Student: How does an antibody grip a surface that mixes tyrosine rings and small hydrophobic patches with hydrogen-bonding groups and charges of both signs? The target is a glutaredoxin from Erythrobacteraceae, and the binder is an antibody Fv.

Target sequence: MANVEIYTKDYCPYCHLAKSILRQHGADYNEHSLTEYPELFRDMVARADGRMTVPQIFIDGVPIGGADQLSTMEEQGKLKELLQRKQAA

Starting design: VH: EVQLVQSGAEVKKPGESLKISCKGSGYTFTHSIFGWVRQMPGKGLEWMGLINQEVDKTEYSPSFQGQVTISADKSITTAYLQWSSLKASDTAMYYCARLSLRHPELEMSWGQGTLVTVSS VL: DIVMTQTPLSSPVTLGQPASISCRSSQSLVEDEGKSQLSWLQQRPGQPPRLLIYEASNRASGVPDRFSGSGAGTDFTLKISRVEAEDVGVYYCMQMDEGPVTFGGGTKVEIK

Structure prediction before any mutation:
């Protein structure tokens, strides 16, 4: 299973959508709450190539983007393969 | 076609407990969150909190944290709002709302409301 | 908490004439390619709220095209191009950008 990270904040509908999609595909994501840990905002922006919005999703350290990008991958049938990718030895 | 049906009006005394419900109807209930909203008599709307039962996450507005419990039963598509000890100041109309998290639309449906009256 | 300030508090309107309701947030609502997490709700007398507009400018399903939303940042507007009798009620803006979710104080639209 891929290593999935997601930056979120409370009450964010697209954050909830992203988490629901990931859970539906069996992903155990690591959630970085900006509501609880606002100091992580700068880290998110740096990793997301300047994007300042939540959610921001990373799969095996690769920036995927937000809920729009995740939803598009799901619709195209690409997400299951990406989440089940094994790390190269 | 999604409908939210809330439990009936309640008349209670201070100190009593209460659990009200919001039952969703429809064939598929994926990627939704349920919220609870208070409307005190003659006043506007106040968000109380939400539950995303797909990820077992409940989020409360600060003024309602510790004052109520929001829960859900996935098997019957029902959300709950619960008080352990009612106060007269809890007298209000309580609405549930369902936010469908379908991309790109964020559809919202509202229940009919449950009037809770707390008086001695 | 983000404070949402609506004006006017009351908007008496002649039937068939336009109405305009303003909503200002105490901080900029986050945009994702022109999408602010700002909604408009209608509450007719004795009824639950109803979603009219989501993401500042998108009409919800079944909402007549006489309703339109606009704005970004801190300033948002709901317009009714021709007020009908069924439009009487209280209108609320609602933000879901930053917790907790907050509503404006409401604007009562009524026919004069």
């Amino acid at each position: 299973m891929a290593n999935v990270e997601i930056y979120t904040k409370d009450y964010c509908p697209y954050c909830h959508l992203a988490k629901s999609i990931l859970r539906q595909h069996g992903a155990d994501y690591n959630e970085h709450s900006l509501t609880e840990y606002p100091e992580l905002f700068r880290d998110m922006v740096a990793r997301a190539d300047g994007r300042m919005t939540v959610p921001q999703i990373f799969i095996d350290g690769v920036p995927i983007g937000g809920a729009d990008q995740l939803s598009t991958m799901e619709e195209q049938g690409k997400l299951k393969e990406l989440l089940q990718r094994k790390q190269a030895a | 076609e999604v409908q939210l049906v809330q439990s009936g009006a309640e008349v209670k005394k201070p100190g009593e407990s209460l659990k009200i419900s919001c039952k969703g109807s429809g064939y598929t209930f994926t990627h939704s969150i349920f919220g609870w909203v208070r409307q005190m008599p003659g006043k506007g709307l106040e968000w109380m909190g939400l539950i995303n039962q797909e990820v077992d996450k409940t989020e409360y507005s600060p003024s309602f944290q510790g004052q109520v419990t929001i829960s859900a039963d996935k098997s019957i598509t029902t959300a709950y709002l619960q008080w352990s000890s009612l106060k007269a100041s809890d007298t209000a109309m309580y609405y549930c709302a369902r936010l469908s998290l379908r991309h790109p639309e964020l559809e919202m449906s509202w229940g009919q409301g449950t009037l809770v009256t707390v008086s001695s | 908490d983000i404070v949402m300030t609506q004006t006017p508090l009351s908007s008496p309107v002649t039937l068939g004439q336009p109405a305009s309701i303003s909503c200002r947030s105490s901080q900029s609502l986050v945009e994702d390619e022109g999408k602010s997490q700002l909604s408009w709700l209608q509450q007719r007398p004795g009824q639950p709220p109803r979603l009219l507009i989501y993401e500042a400018s998108n009409r919800a399903s079944g909402v007549p095209d006489r309703f339109s939303g606009s704005g970004a940042g801190t300033d948002f507007t709901l317009k009714i191009s021709r007020v009908e009798a069924e439009d009487v009620g209280v209108y609320y803006c609602m933000q879901m950008d930053e917790g907790p979710v907050t509503f404006g104080g409401g604007t009562k639209v009524e026919i004069k």

Tutor: It has to cover the nonpolar parts while finding partners for the polar groups it buries. All structures here are predicted, and each mutation's effect is inferred from a computed interface score, not measured. Each candidate is built on and compared with the incumbent, the best design so far. Numbering is sequential along each chain.

Student: The first candidate combines heavy-chain E54R and light-chain G99M. Glu54 hydrogen-bonds to target Ser20, while Gly99 just grazes target Asp10 and Tyr11. What happens?

Tutor: It comes out far behind in the prediction, with no reliable placement on the target. Either the charge reversal or the loss of glycine could be responsible, but the pair cannot tell us which.

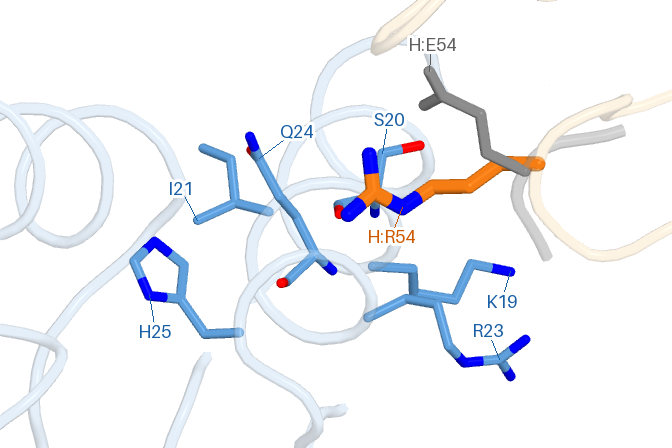
Heavy-chain E54R overlaid on the earlier pose near target Ser20 and Arg23, with the old side chain gray, the new one orange and target residues blue. In every panel, a dashed line is a polar contact in that particular model; the text counts only contacts that most of the models share.

Student: Heavy-chain Val55 rests against target Lys19 and Arg23. What about V55K?

Tutor: That is inferior by the score, and its pose is uncertain. Valine can lie along the hydrocarbon stems of those residues, whereas lysine probably brings an unwelcome positive charge.

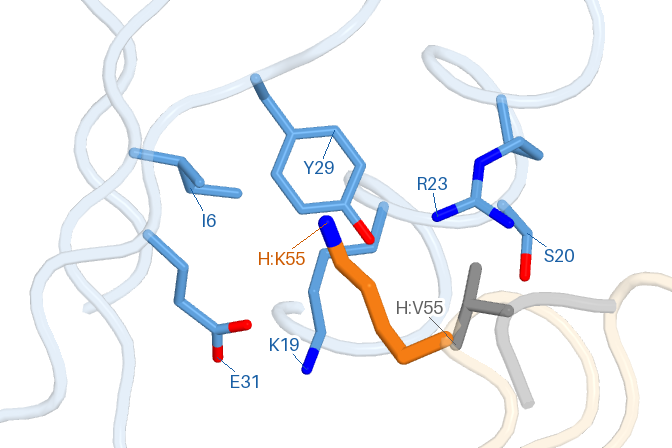
Heavy-chain V55K overlaid on the earlier pose beside target Lys19 and Arg23.

Student: Heavy-chain Asn52 hydrogen-bonds to target His16 and Ser20. How does N52R fare?

Tutor: The modelled interaction gets much weaker, and no dependable pose emerges. Arginine can donate hydrogen bonds, but it is probably too long to make these ones.

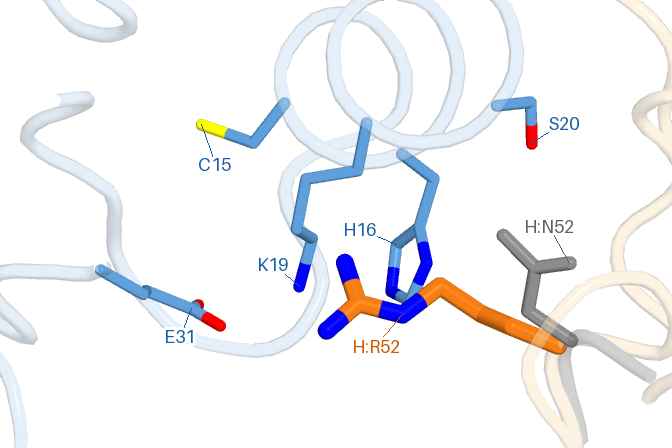
Heavy-chain N52R overlaid on the earlier pose near target His16, Lys19 and Ser20.

Student: And heavy-chain L101R? The leucine sits against target Pro13, His16 and Leu17.

Tutor: It comes out behind, and the pose shifts. Arg101 forms a salt bridge with target Asp68 and hydrogen-bonds to target Tyr14 and, through its backbone, target Ser71. Among other rearrangements, heavy-chain His31 leaves target Leu17 and Ser20 for Glu74, and heavy-chain Leu50 loses target Tyr11. The new polar contacts apparently do not repay the disturbed packing.

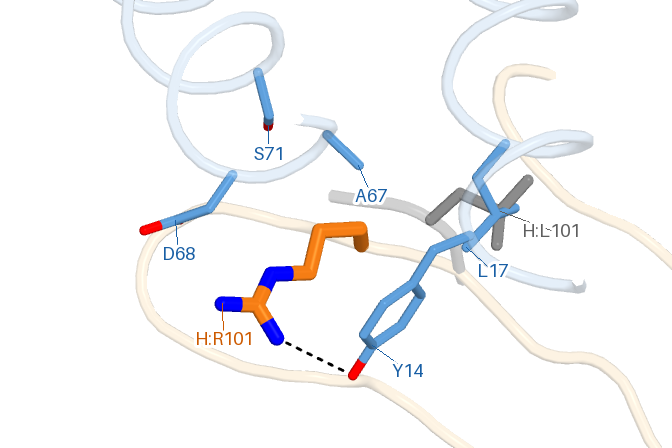
Heavy-chain L101R near target Tyr14, Asp68 and Ser71, with the old binder overlaid on the new pose.

Student: Back at heavy-chain Asn52, the partner of target His16 and Ser20, what does N52Y do?

Tutor: It is far inferior by the score, with no trustworthy pose. A bulky ring would likely carry its hydroxyl well past the spot that the amide occupies.

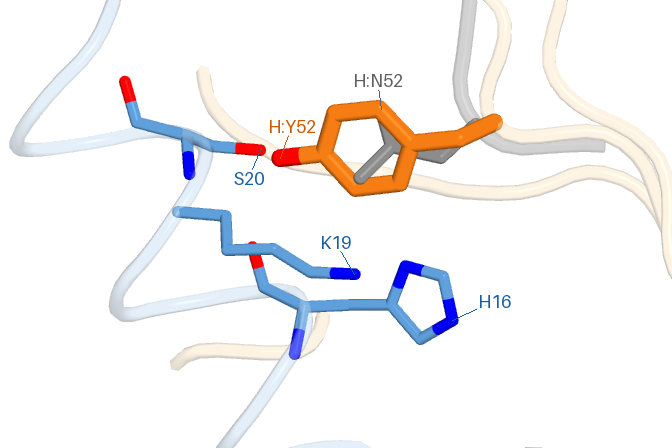
Heavy-chain N52Y overlaid on the earlier pose near target His16 and Ser20.

Student: Light-chain Pro100 only brushes target Tyr11. How about P100M?

Tutor: That candidate falls far behind and cannot be placed with confidence. So faint a contact hardly explains the drop. Proline restricts the backbone, so it may be holding this loop in shape.

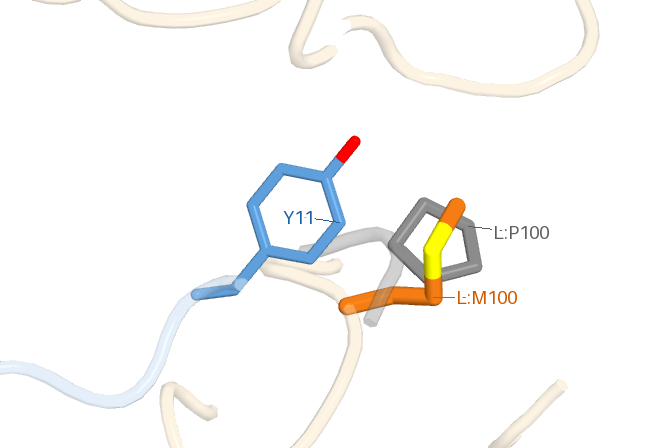
Light-chain P100M overlaid on the earlier pose beside target Tyr11.

Student: And light-chain P100V, a compact replacement at that same glancing contact with target Tyr11?

Tutor: The modelled interaction again gets much weaker, leaving the pose unresolved. Valine is nonpolar and close to proline in size, which suggests that the ring's geometry is what matters.

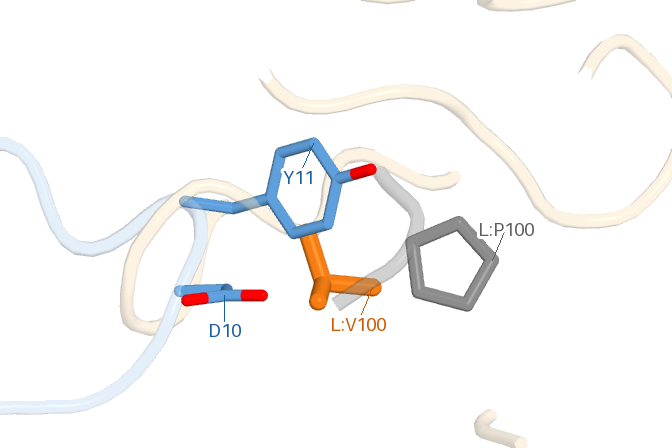
Light-chain P100V overlaid on the earlier pose near target Asp10 and Tyr11.

Student: Next, heavy-chain L106F comes with light-chain P100H. Leu106 leans on target Tyr14, and Pro100 skims target Tyr11.

Tutor: Together they come out far behind, without a credible pose. Losing the proline could be enough, so the phenylalanine cannot be judged separately.

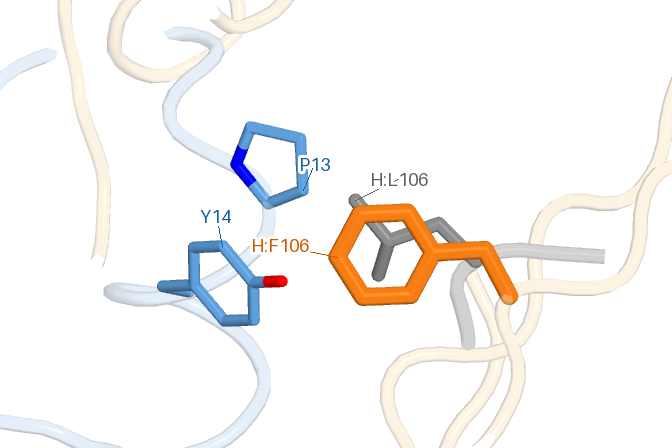
Heavy-chain L106F overlaid on the earlier pose near target Pro13 and Tyr14.

Student: What of heavy-chain N52L, which keeps roughly the size of the asparagine bonded to target His16 and Ser20?

Tutor: By the score it is greatly inferior, and its placement is unreliable. Leucine's side chain cannot hydrogen-bond. Taken with arginine and tyrosine, it suggests that this position needs both short reach and polarity.

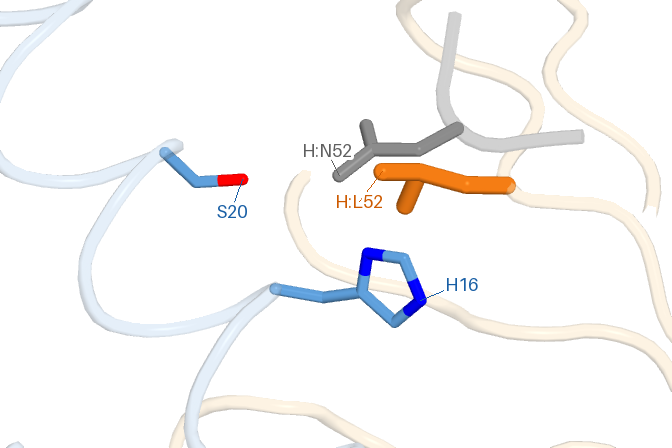
Heavy-chain N52L with target His16 and Ser20.

Student: Light-chain Asp97 holds target Lys9 through a salt bridge and a backbone hydrogen bond. What follows from D97Y?

Tutor: The prediction is about level, so the incumbent stays. Tyr97 settles against target Thr53, which also gains a hydrogen bond from light-chain Asp32. Meanwhile, target Tyr14 loses its contact with heavy-chain Leu106 and its hydrogen bond to light-chain Glu55, and target Gln24 loses its bond to heavy-chain His31. Gains and losses seem to cancel.

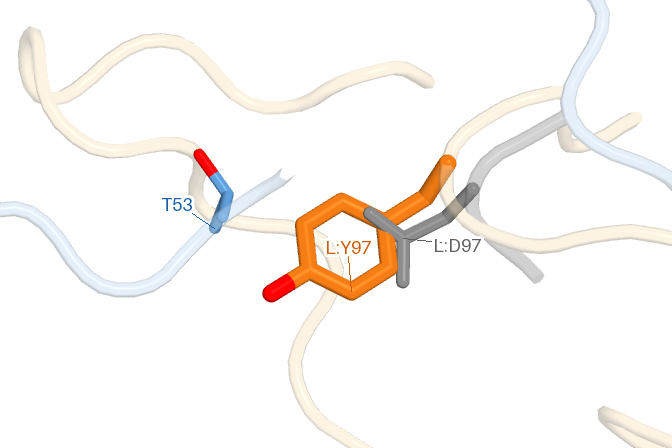
Light-chain D97Y beside target Thr53, with the old binder overlaid on the new pose.

Student: Light-chain Gly99 makes only slight contact with target Asp10 and Tyr11. How does G99E do?

Tutor: It lands far behind in the prediction, with no settled pose. Repulsion from target Asp10 is possible, but a loop that needs glycine's small size or flexibility would also fit the earlier candidate carrying methionine here.

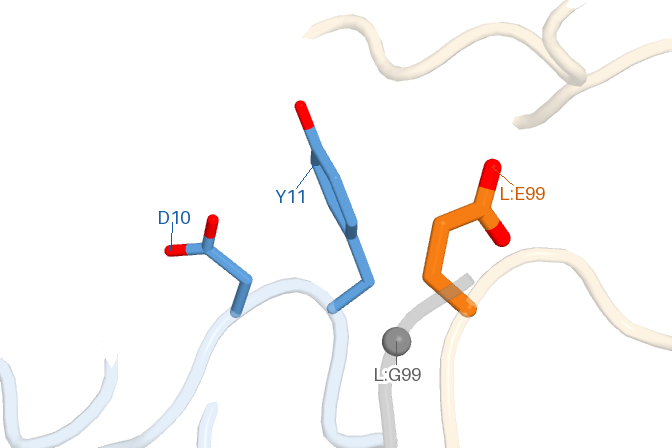
Light-chain G99E with target Asp10 and Tyr11.

Student: Light-chain Val30 touches target Thr53. What does V30L give?

Tutor: The modelled interaction gets stronger, and this becomes the incumbent. Leu30 lies against target Met52, although light-chain Asp97 loses its salt bridge to target Lys9. The longer side chain probably reaches a more hydrophobic partner.

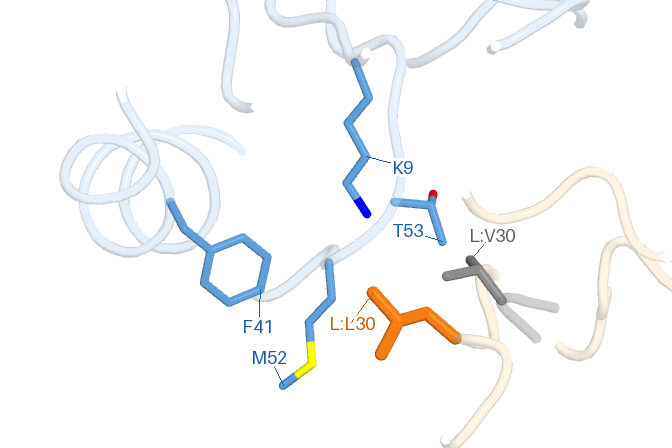
Light-chain V30L with target Met52 and Thr53.

Student: In this incumbent, light-chain Pro100 rests on target Tyr11. What about P100S?

Tutor: It is inferior by the score. Serine scarcely reaches the tyrosine and, like the other replacements, presumably lacks proline's hold on the loop.

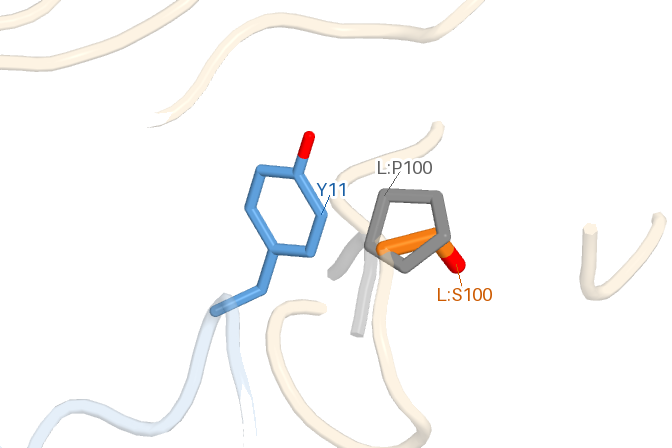
Light-chain P100S beside target Tyr11.

Student: Heavy-chain Glu59 contacts target Tyr11 and His16, hydrogen-bonding to the former's backbone and to the histidine, but sits near the like charge of target Asp10. How does E59W fare?

Tutor: It comes out behind. Tryptophan touches all three and bonds to the backbone of target Asp10. Heavy-chain Ile33 gains target Leu17, while heavy-chain Tyr60 loses its backbone bond to target Tyr11. Glutamate's hydrogen bonds may be worth more than added bulk and relief from repulsion.

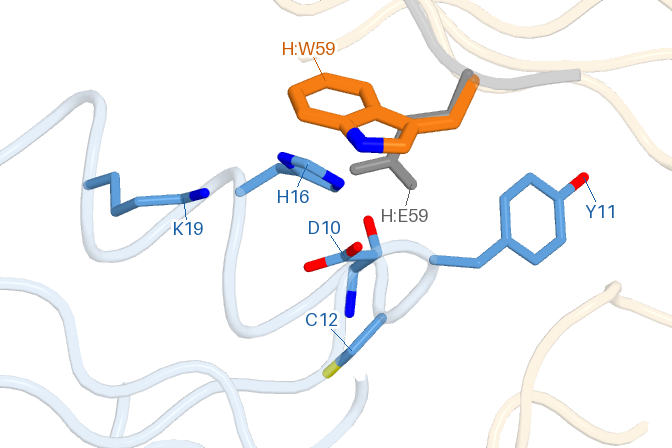
Heavy-chain E59W with target Asp10, Tyr11 and His16.

Student: Now heavy-chain T30L and H103G come together. Thr30 hydrogen-bonds to target Gln24. His103 touches and hydrogen-bonds to target Thr72, and its backbone bonds to target Glu75.

Tutor: This candidate comes out far ahead in the prediction, and both mutations carry forward. Heavy-chain Leu30 rests on target Gln24, and the Gly103 backbone bonds to target Ser71. Glycine may let the loop sit better against that helix, or leucine may improve the packing, but neither is isolated. Heavy-chain Ile33 and Tyr60 show the same gain and loss as with E59W, so those shifts alone do not explain it.

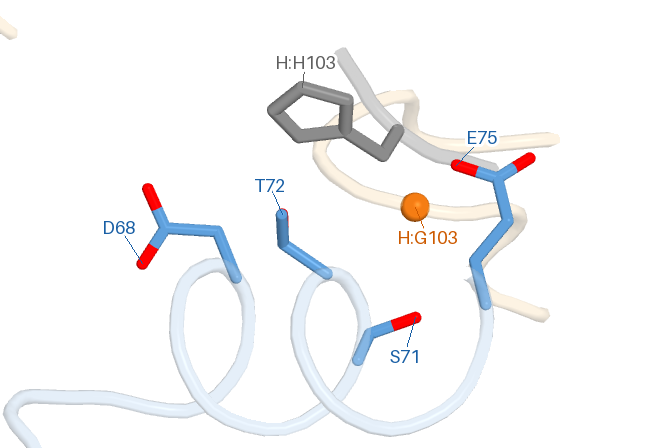
Heavy-chain H103G with target Ser71, Thr72 and Glu75.

Student: What about heavy-chain H31S with E59N? His31 touches target Ser20, Ile21 and Gln24 and bonds to target Glu74. Glu59 still bonds to target Tyr11 and His16, close to Asp10.

Tutor: The score is essentially unchanged, and neither mutation is kept. Ser31 stays against target Ser20 and Ile21 and bonds to Gln24, while Asn59 bonds to the backbone of target Asp10 and touches Tyr11. That tyrosine gains hydrogen bonds from the light-chain backbone, but light-chain Asp32 loses its salt bridge to target Arg51. It looks like an even trade, though one mutation could mask the other.

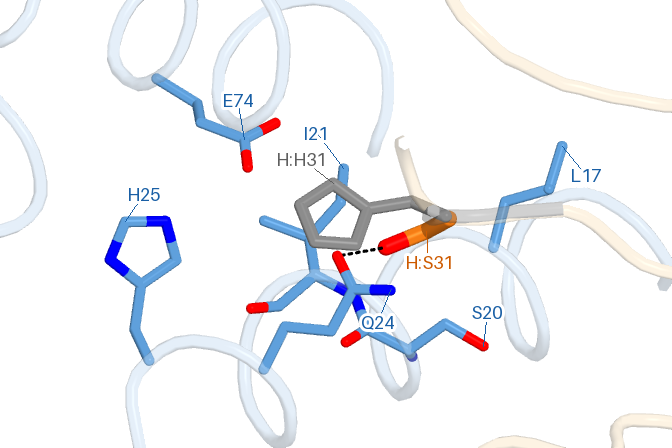
Heavy-chain H31S with target Ser20, Ile21, Gln24 and Glu74.

Student: Light-chain Glu98 forms a salt bridge with target Lys9. What does E98D do?

Tutor: It is superior by the score and becomes the incumbent. Asp98 keeps the salt bridge, while target Tyr11 now rests on light-chain Pro100 instead of heavy-chain Glu59. The shorter acid may hold the same charge pair with less slack, although the contacts give no clear explanation.

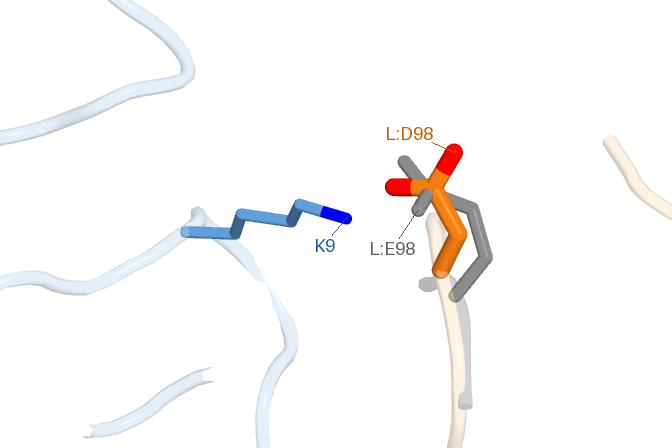
Light-chain E98D beside target Lys9.

Student: Which design is best overall?

Tutor: That one, which carries heavy-chain T30L and H103G with light-chain V30L and E98D. It comes out far ahead of the start, and its interface is confidently predicted.

Final design: VH: EVQLVQSGAEVKKPGESLKISCKGSGYTFLHSIFGWVRQMPGKGLEWMGLINQEVDKTEYSPSFQGQVTISADKSITTAYLQWSSLKASDTAMYYCARLSLRGPELEMSWGQGTLVTVSS VL: DIVMTQTPLSSPVTLGQPASISCRSSQSLLEDEGKSQLSWLQQRPGQPPRLLIYEASNRASGVPDRFSGSGAGTDFTLKISRVEAEDVGVYYCMQMDDGPVTFGGGTKVEIK

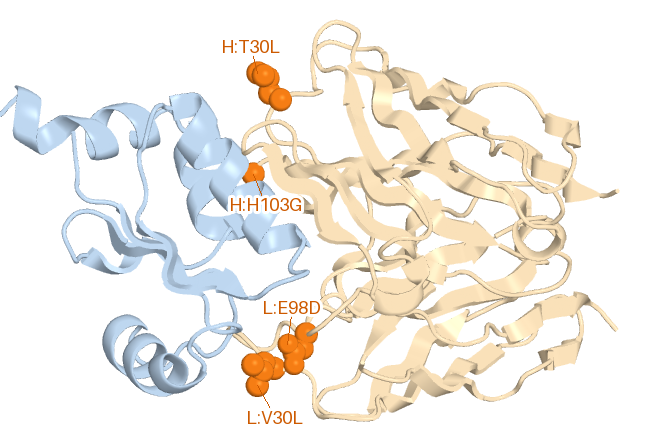
The final complex, with the target pale blue, the binder pale orange and side chains that differ from the start as orange spheres.

Student: So what does this target want from a binder?

Tutor: The predictions favor nonpolar cover for target Pro13, Tyr14 and Leu17, supplied by heavy-chain Ile33, Leu101 and Leu106 and light-chain Met96. Beside that patch, they favor a short amide at heavy-chain 52 for target His16 and Ser20, and a leucine at light-chain 30 for target Met52. Acids meet the target's positive charges, with light-chain Asp98 at Lys9 and light-chain Asp32 and Glu33 at Arg51. Heavy-chain Leu30 and Gly103 are favored as a pair.

They disfavor replacing heavy-chain Asn52 or light-chain Gly99 and Pro100, placing positive charge at heavy-chain 55 or 101, and putting tryptophan at heavy-chain 59. Near target Tyr11 especially, they favor keeping the glycine and proline that probably shape the loop, however little those residues touch.